# Reading a minibinder's interface with a DinB superfamily protein

The target is a DinB superfamily protein from Armatimonadota, possibly one domain of it: MNLDPFLQAIDHSRTWFFKLVDGLTPEQWDAKPYPNVKSPRETLEHLVISDRVCPVLLQGTEPDYEAYRPEGELSPEQLLDLLRSTHAERMSWLKEFTEGKSPDDTIRTVYSGEQSLASQLIDIATEDWYHIGQVSLVRQGVDPAWDYYAAFYSG

The starting minibinder is: SDAKELLEELREFMKKNPDANFAIVNFIVGPLMLIEELKPYLSPKTIKTQLSGLAPQLEQYKAQTKDPEDKELYELVDKVIKEMMKEALS

Predicted starting complex, target first:
């Protein structure tokens, strides 16, 4: 309740990611114009893992990331549906987890050590911004005429 | 606030320069907009912690700029970080 603005920011950042990947062609989905940068498919698979491990990390446990990979070979449409589901599950869990807490409460994770709950939630939203950048870079690399600003801010 | 006004100036710059360096847009500018949105709920310590993590990355990108449009972007981002830090310390 008292952390609702942080949850809204996380949800808003994910909305931007969905806007970015909406309209990718099948060819763009697997494109790797830069060998060291994830394809959009790989990025989306990573976000599914991130959504699933979030409760484990925030409860102080080291996740087995391999155990949280999407199962089987999924089409782009199936991966998007899965990501919508894991995002909804993560947001529901975060709502329960943050109930009665304050932004200044400390949360320790195996990777970040002790930080405020506010910092941990900001880092979750920032993860999406990082991956928005990766997909934007790939999309621009295979379609130089693609306008990043228009895609996000025109509607 | 002065930081909010600078962020609006930055958004307008990005609108006019859609091929600007996307790494800095997402690694730094996204988090800056997020911090400004959440500022009423953040302690000065939390703001300082987040901004201190971003400032070294900006300095690295500024040192590597070769495109005049990228340099102007980095200067605007630098102004935003400095103003947000100033507001958090005051």
């Amino acid at each position: 309740m008292n952390l609702d603005p942080f949850l809204q920011a996380i949800d808003h950042s994910r909305t931007w990611f969905f806007k970015l990947v909406d309209g990718l062609t099948p060819e763009q989905w697997d494109a790797k114009p830069y060998p060291n940068v994830k394809s959009p498919r790989e990025t989306l698979e990573h976000l599914v893992i991130s959504d699933r491990v979030c409760p484990v990390l925030l409860q102080g446990t080291e996740p087995d990331y391999e155990a949280y990979r999407p199962e089987g070979e999924l089409s782009p449409e199936q991966l998007l549906d899965l990501l919508r589901s894991t995002h909804a599950e993560r947001m529901s869990w975060l709502k329960e987890f943050t109930e009665g807490k304050s932004p200044d409460d400390t949360i320790r994770t195996v990777y970040s050590g002790e930080q405020s709950l506010a910092s941990q939630l900001i880092d979750i939203a920032t993860e999406d911004w990082y991956h928005i950048g990766q997909v934007s870079l790939v999309r621009q690399g295979v379609d130089p005429a693609w306008d990043y600003y228009a895609a996000f801010y025109s509607g | 606030s002065d930081a909010k006004e600078l962020l609006e100036e930055l958004r307008e710059f990005m609108k006019k320069n859609p091929d600007a360096n996307f790494a800095i847009v997402n690694f730094i500018v996204g988090p800056l907009m997020l911090i400004e949105e959440l500022k009423p709920y953040l302690s000065p310590k939390t703001i300082k912690t987040q901004l201190s993590g971003l400032a070294p990355q900006l300095e690295q990108y500024k040192a590597q700029t070769k495109d005049p449009e990228d340099k102007e972007l980095y200067e605007l981002v630098d102004k935003v970080i400095k103003e947000m830090m100033k507001e958090a310390l005051s």

Every structure and binding outcome here comes from prediction, and none has been measured.

## The second and third helices

In what direction, if any, would E37Y move predicted binding? Upward. In the binder's second helix, Glu37 only grazes the target's His12, and Tyr37 lies just as lightly against the target's Pro5 and Gln8. Elsewhere, binder Asn26 and Leu34 come to rest on the target's Trp129. An uncharged ring may suit this edge better than a carboxylate, though such faint contacts explain little. Tyr37 is carried forward.

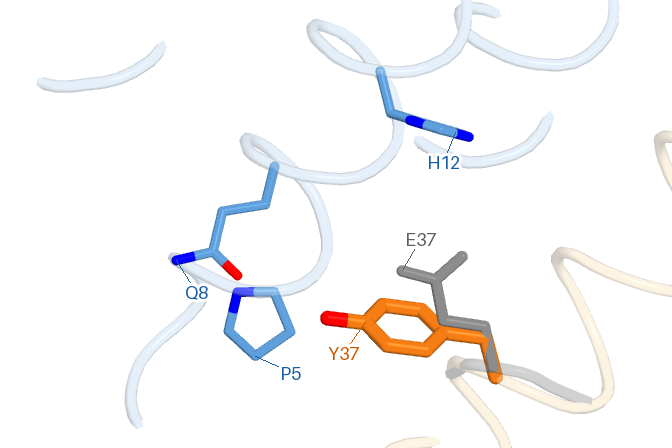
E37Y beside target Pro5, Gln8 and His12, with the old side chain gray, the new one orange and the target's residues blue. These views use one predicted model apiece and draw its polar contacts as dashes; the description keeps to bonds found in a majority of the models.

Does predicted binding rise after Q50I? No, it falls sharply, and the variant cannot be placed on the target with confidence. Gln50, in the binder's third helix, hydrogen-bonds to the target's Ser119 and Asp123 and leans on its Ile122. Isoleucine's side chain cannot make those bonds, which is a plausible cause, but there are no reliable new contacts to inspect. Gln50 stays.

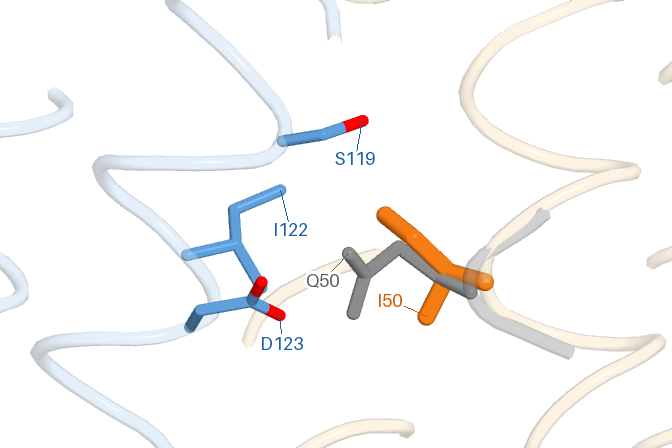
Q50I with target Ser119, Ile122 and Asp123.

## Around the first loop and along the second helix

Is the F22S+A23P+I24E variant worth pursuing? Yes, it is predicted to bind far better. In the binder's first loop, Phe22 lies against the target's Ser136, Gln140 and Tyr148, whereas Ser22 merely brushes target Gly133. At the start of the second helix, Ala23 and Ile24 have no lasting contact. Pro23 now settles against the target's Tyr130, Gly133 and Gln134, and Glu24 skims Tyr130.

The neighbours rearrange too. Binder Asn21 hydrogen-bonds to target Tyr148, binder Pro18 rests on the same residue, and binder Lys15 reaches target Tyr153, although Asn26 and Leu34 give up some packing. Proline suits a helix's first turn, and removing the bulky phenylalanine may let the loop seat differently. No edit can take the credit alone, and all three join Tyr37 in the best design so far.

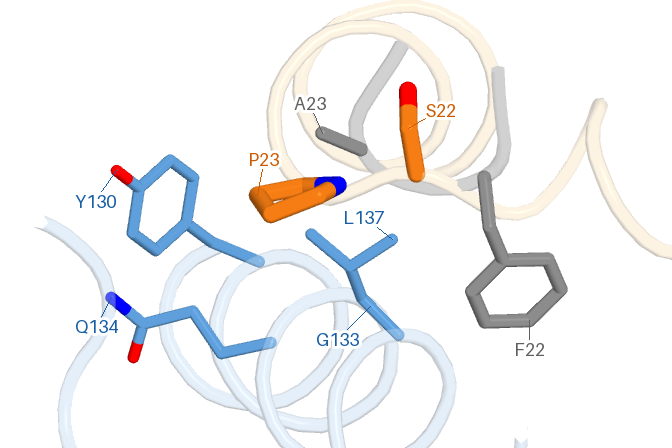
F22S and A23P with target Tyr130, Gly133, Gln134 and Leu137, the old binder laid onto the new pose.

Does N21I+L34I+E72K improve predicted binding? No, it makes it much worse. Binder Asn21 hydrogen-bonds to the target's Tyr148 and Tyr153, while Ile21 can only lie against Tyr148 and Tyr149. Binder Ile34 keeps leucine's contacts with target Ile122 and Ala125 and adds Thr126. Position 72, in the binder's fourth helix, stays clear of the target with either charge. The lost hydrogen bonds are one suspect, but this trial cannot separate the edits, and none is kept.

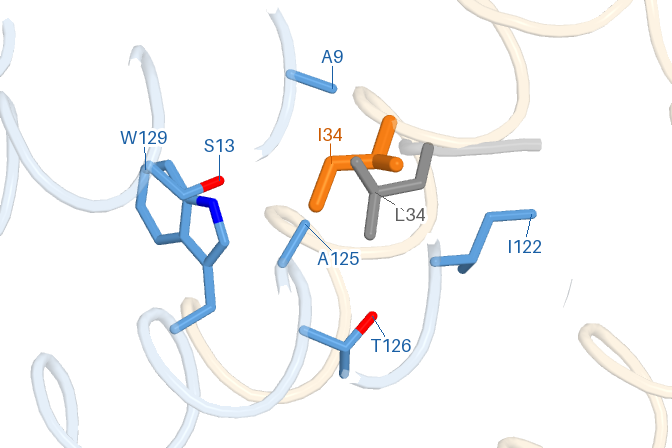
L34I among target Ile122, Ala125, Thr126 and Trp129.

Which way, if any, would F27Y move modelled binding? Neither way; it stays about where it is. Phenylalanine and tyrosine at this position in the binder's second helix both lie against the target's Thr126 and Tyr130. The ring seems to do the work, with the added hydroxyl tolerated but unrewarded. Phe27 remains.

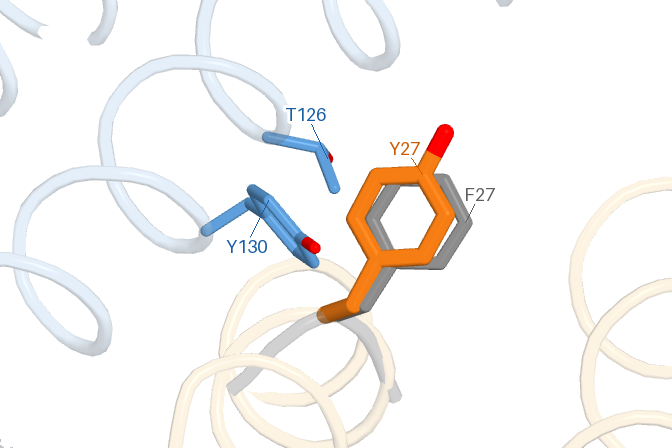
F27Y with target Thr126 and Tyr130.

Is binding expected to rise after N26K+Y37I+Q50Y? No, it falls. Binder Asn26 hydrogen-bonds to the backbone of target Trp129. Lys26 loses that bond, though it stretches across the target's Trp129, Ile132, Gly133 and Phe152. Binder Tyr37, which in the best design so far rests on target Ala9, gives way to an isoleucine with no lasting contact. Binder Tyr50 trades glutamine's bond to target Ser119 for one to Asp123, while lying along Ser119 and Ile122. Broader packing apparently fails to repay what is lost, although the blame cannot be assigned. The edits are dropped.

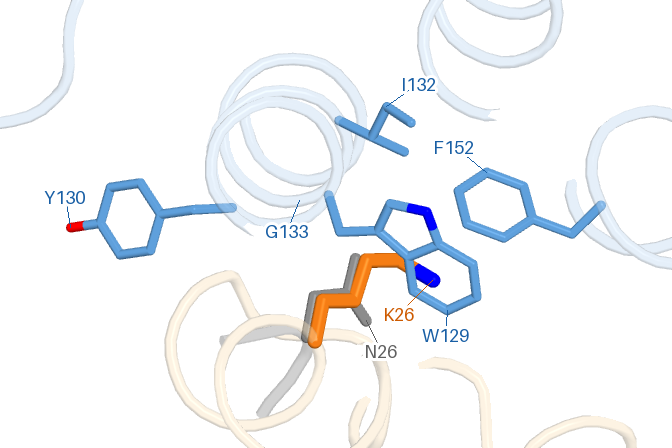
N26K with target Trp129, Ile132, Gly133 and Phe152.

Is K15S+N21D+S22P a variant worth following up? No, it is predicted to bind far worse. Lys15, in the binder's first helix, lies against the target's Tyr149 and Tyr153. The shorter Ser15 hydrogen-bonds to Tyr149 but no longer reaches Tyr153. Binder Asp21 loses asparagine's bonds and only grazes the target tyrosines, and binder Pro22 has no stable contact. Binder Pro18 and Pro23 lose packing too. Aspartate adds a charge and removes a hydrogen-bond donor, while proline restricts the backbone, so either could unsettle the loop. Nothing is carried forward.

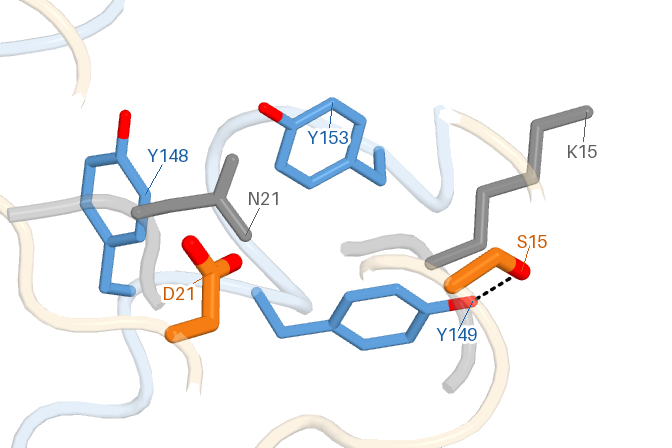
N21D and K15S with target Tyr148, Tyr149 and Tyr153, the old binder laid onto the new pose.

## Across the helices and the loop

Does Q50I improve predicted binding now that the loop region has changed? No, it makes it worse, though less drastically than before. Binder Ile50 touches the target's Ser119 but cannot hydrogen-bond to it as Gln50 does. Binder Leu34 also slips off target Ala125, and binder Tyr37 off target Ala9. Every replacement tried here, tyrosine included, comes without a demonstrated bond to Ser119, which suggests that this bond helps position the binder. Gln50 stays.

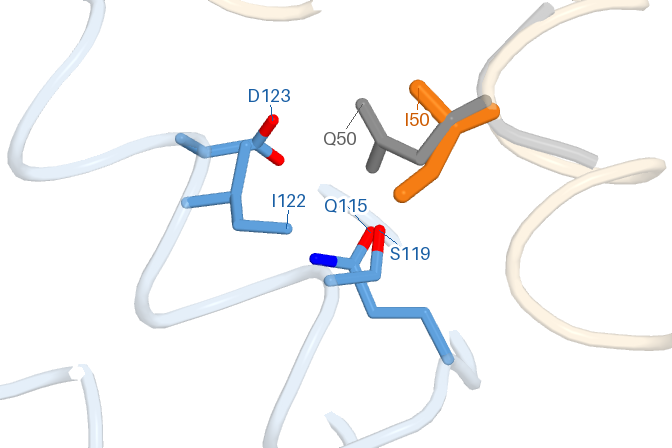
Q50I with target Gln115, Ser119, Ile122 and Asp123.

In what direction would N21D+E24W+P31S send computed binding? Steeply downward. Binder Asp21 still touches target Tyr148, but without asparagine's hydrogen bonds. Binder Trp24 lies against target Tyr130, which glutamate only skims. Midway along the binder's second helix, Ser31 barely reaches the target Thr126 on which Pro31 rests. Binder Asn26 also loses its hold on target Trp129. The new aromatic contact does not appear to offset these losses, and the whole set is discarded.

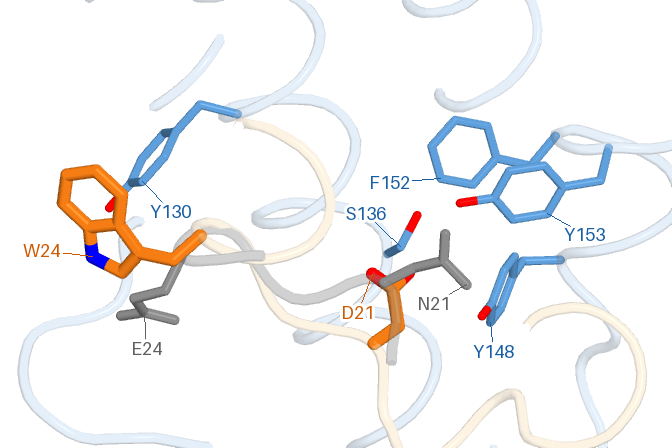
N21D and E24W with target Tyr130, Ser136, Tyr148, Phe152 and Tyr153.

Does modelled binding go up after M14V+D19N+Y37I? No, it goes down. Met14 in the binder's first helix brushes target Tyr153, Asp19 in its loop brushes target Gln140, and its Tyr37 rests on target Ala9. None of the replacements holds a contact, and binder Met33 leaves target Trp129. Isoleucine at 37 again seems to lack tyrosine's reach, but it has only been tried alongside other edits, so its share is uncertain. These edits are not kept.

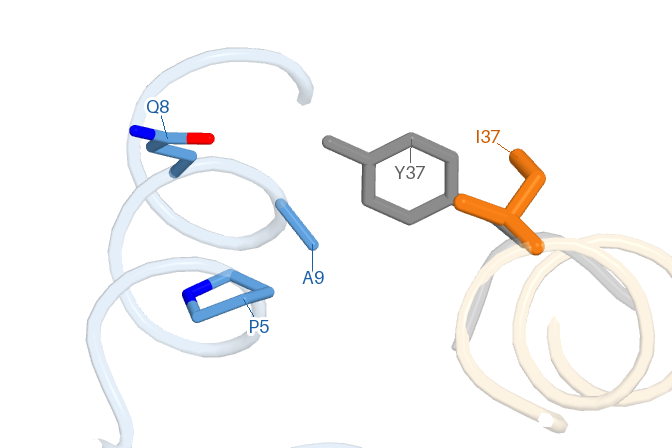
Y37I beside target Pro5, Gln8 and Ala9.

## Along the second helix and back to the loop

Is the L34V variant worth pursuing? No, its predicted binding is far weaker. Binder Leu34 spans the target's Ile122 and Ala125, while the shorter valine touches only Ala125. The effect travels to the binder's loop, where Pro18 loses its packing and Asn21 its hydrogen bond with target Tyr148. Length may matter, and so may shape, since valine branches right beside the backbone. Leu34 stays.

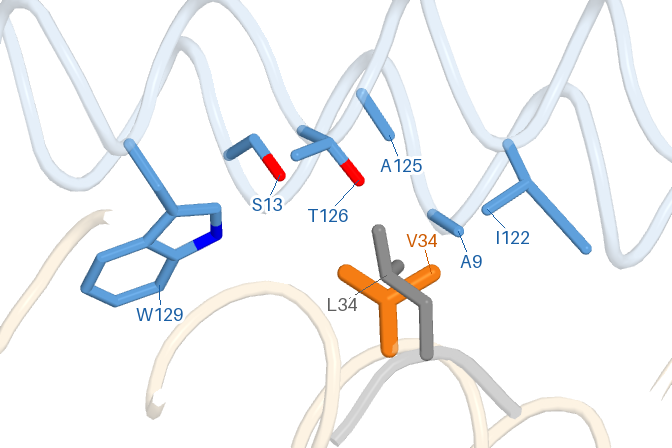
L34V among target Ile122, Ala125, Thr126 and Trp129.

Does L34I, by itself, improve predicted binding? No, it makes it much worse. Binder Ile34 touches the same target residues as leucine, Ile122 and Ala125, yet binder Pro18 and Asn21 lose the same links to target Tyr148 as they do with valine. Isoleucine is as large as leucine, so size alone cannot explain both results. The likelier cause is the early branch it shares with valine, which suits helices less well and may change how this one sits. Leucine is retained.

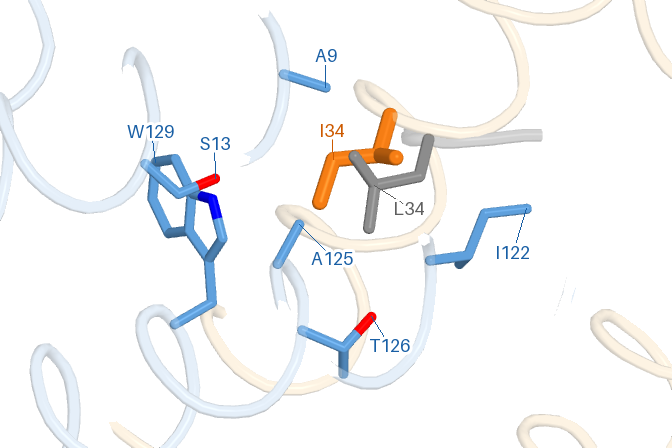
L34I among target Ile122, Ala125, Thr126 and Trp129.

Where, if anywhere, would E24L move predicted binding? Far downward. Binder Glu24 only skims target Tyr130, and Leu24 has no lasting contact. Yet the binder shifts on the target, pulling its Pro18 and Asn21 off Tyr148 and bringing its Met14 onto Tyr149 and Tyr153. Direct contacts at 24 do not explain this. Glutamate may help by stabilizing the start of the helix, where negative charge is favorable, which would also fit the trials involving isoleucine and tryptophan here. Glu24 stays.

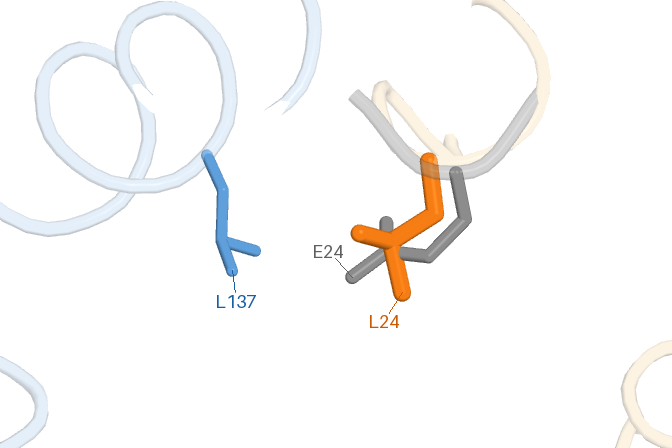
E24L with target Leu137, the old binder laid onto the new pose.

Is binding computed to rise after N21I alone? No, it falls a long way. Binder Ile21 lies against the target's Tyr148 and Tyr153 but cannot hydrogen-bond to either, and binder Met33 and Tyr37 lose their contacts. Together with the aspartate variants, which also lack these bonds, this suggests a need for asparagine's neutral amide, able both to donate and to accept. Asn21 stays.

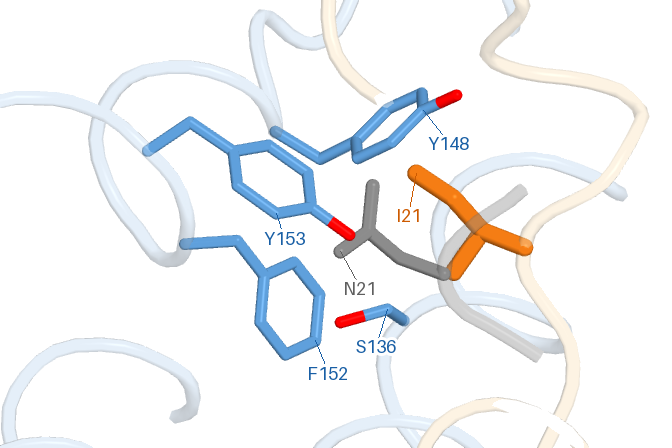
N21I with target Ser136, Tyr148, Phe152 and Tyr153.

Is V29T worth taking further? No, it is expected to bind worse. Neither residue at this position in the binder's second helix holds a target contact, but binder Met33 leaves target Trp129 and binder Tyr37 leaves target Ala9. Swapping a methyl for a hydroxyl may disturb the binder's own packing, though the contacts cannot establish that. Val29 stays.

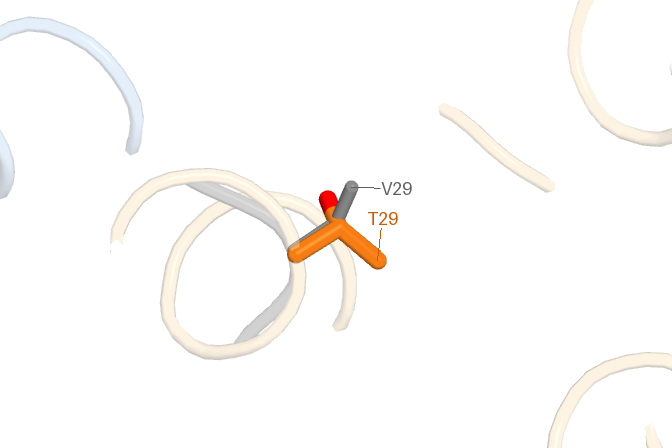
V29T, with no target residue close enough to be drawn.

## What the target asks of a binder

The best design overall carries E37Y and F22S+A23P+I24E. It has a confidently modelled interface and is predicted to bind far better than the start.

Its sequence is: SDAKELLEELREFMKKNPDANSPEVNFIVGPLMLIEYLKPYLSPKTIKTQLSGLAPQLEQYKAQTKDPEDKELYELVDKVIKEMMKEALS

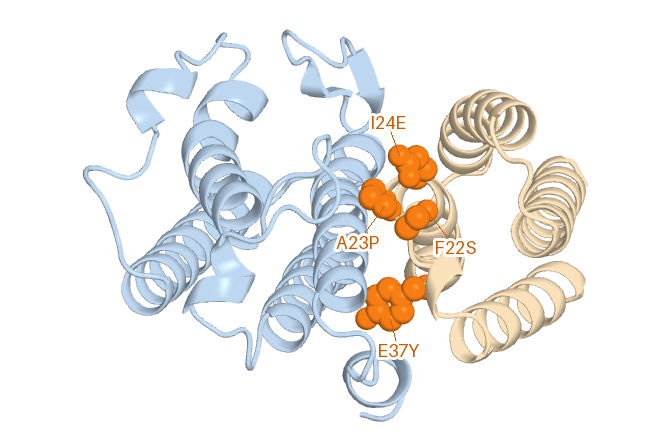
The whole final complex, with the target pale blue, the binder pale orange and the side chains that differ from the start as orange spheres.

The predictions favor a largely nonpolar face on the binder's second helix. Its key is leucine at 34, against target Ile122 and Ala125, along with phenylalanine or tyrosine at 27, against target Thr126 and Tyr130, and tyrosine at 37, by target Ala9. Binder Pro31 and Met33 extend that face, while Leu38, Tyr41 and Leu42 cover the patch around target Pro5 and Phe6, though none of these five is tested alone.

On either side, the predictions favor neutral amides: binder Asn21 for target Tyr148 and Tyr153, and binder Gln50 for target Ser119. Binder Asn26 and Thr46 add hydrogen bonds to the target's Trp129 backbone and Ser116, respectively, with less evidence for their importance. Binder Ser22, Pro23 and Glu24 are favored as a group, seemingly letting Lys15, Pro18 and Asn21 meet the target's tyrosines.

The predictions argue against valine or isoleucine at binder position 34, against trading the amides at 21 and 50 for hydrocarbon, and against casual edits at 24 and 29, which matter despite hardly meeting the target, if at all.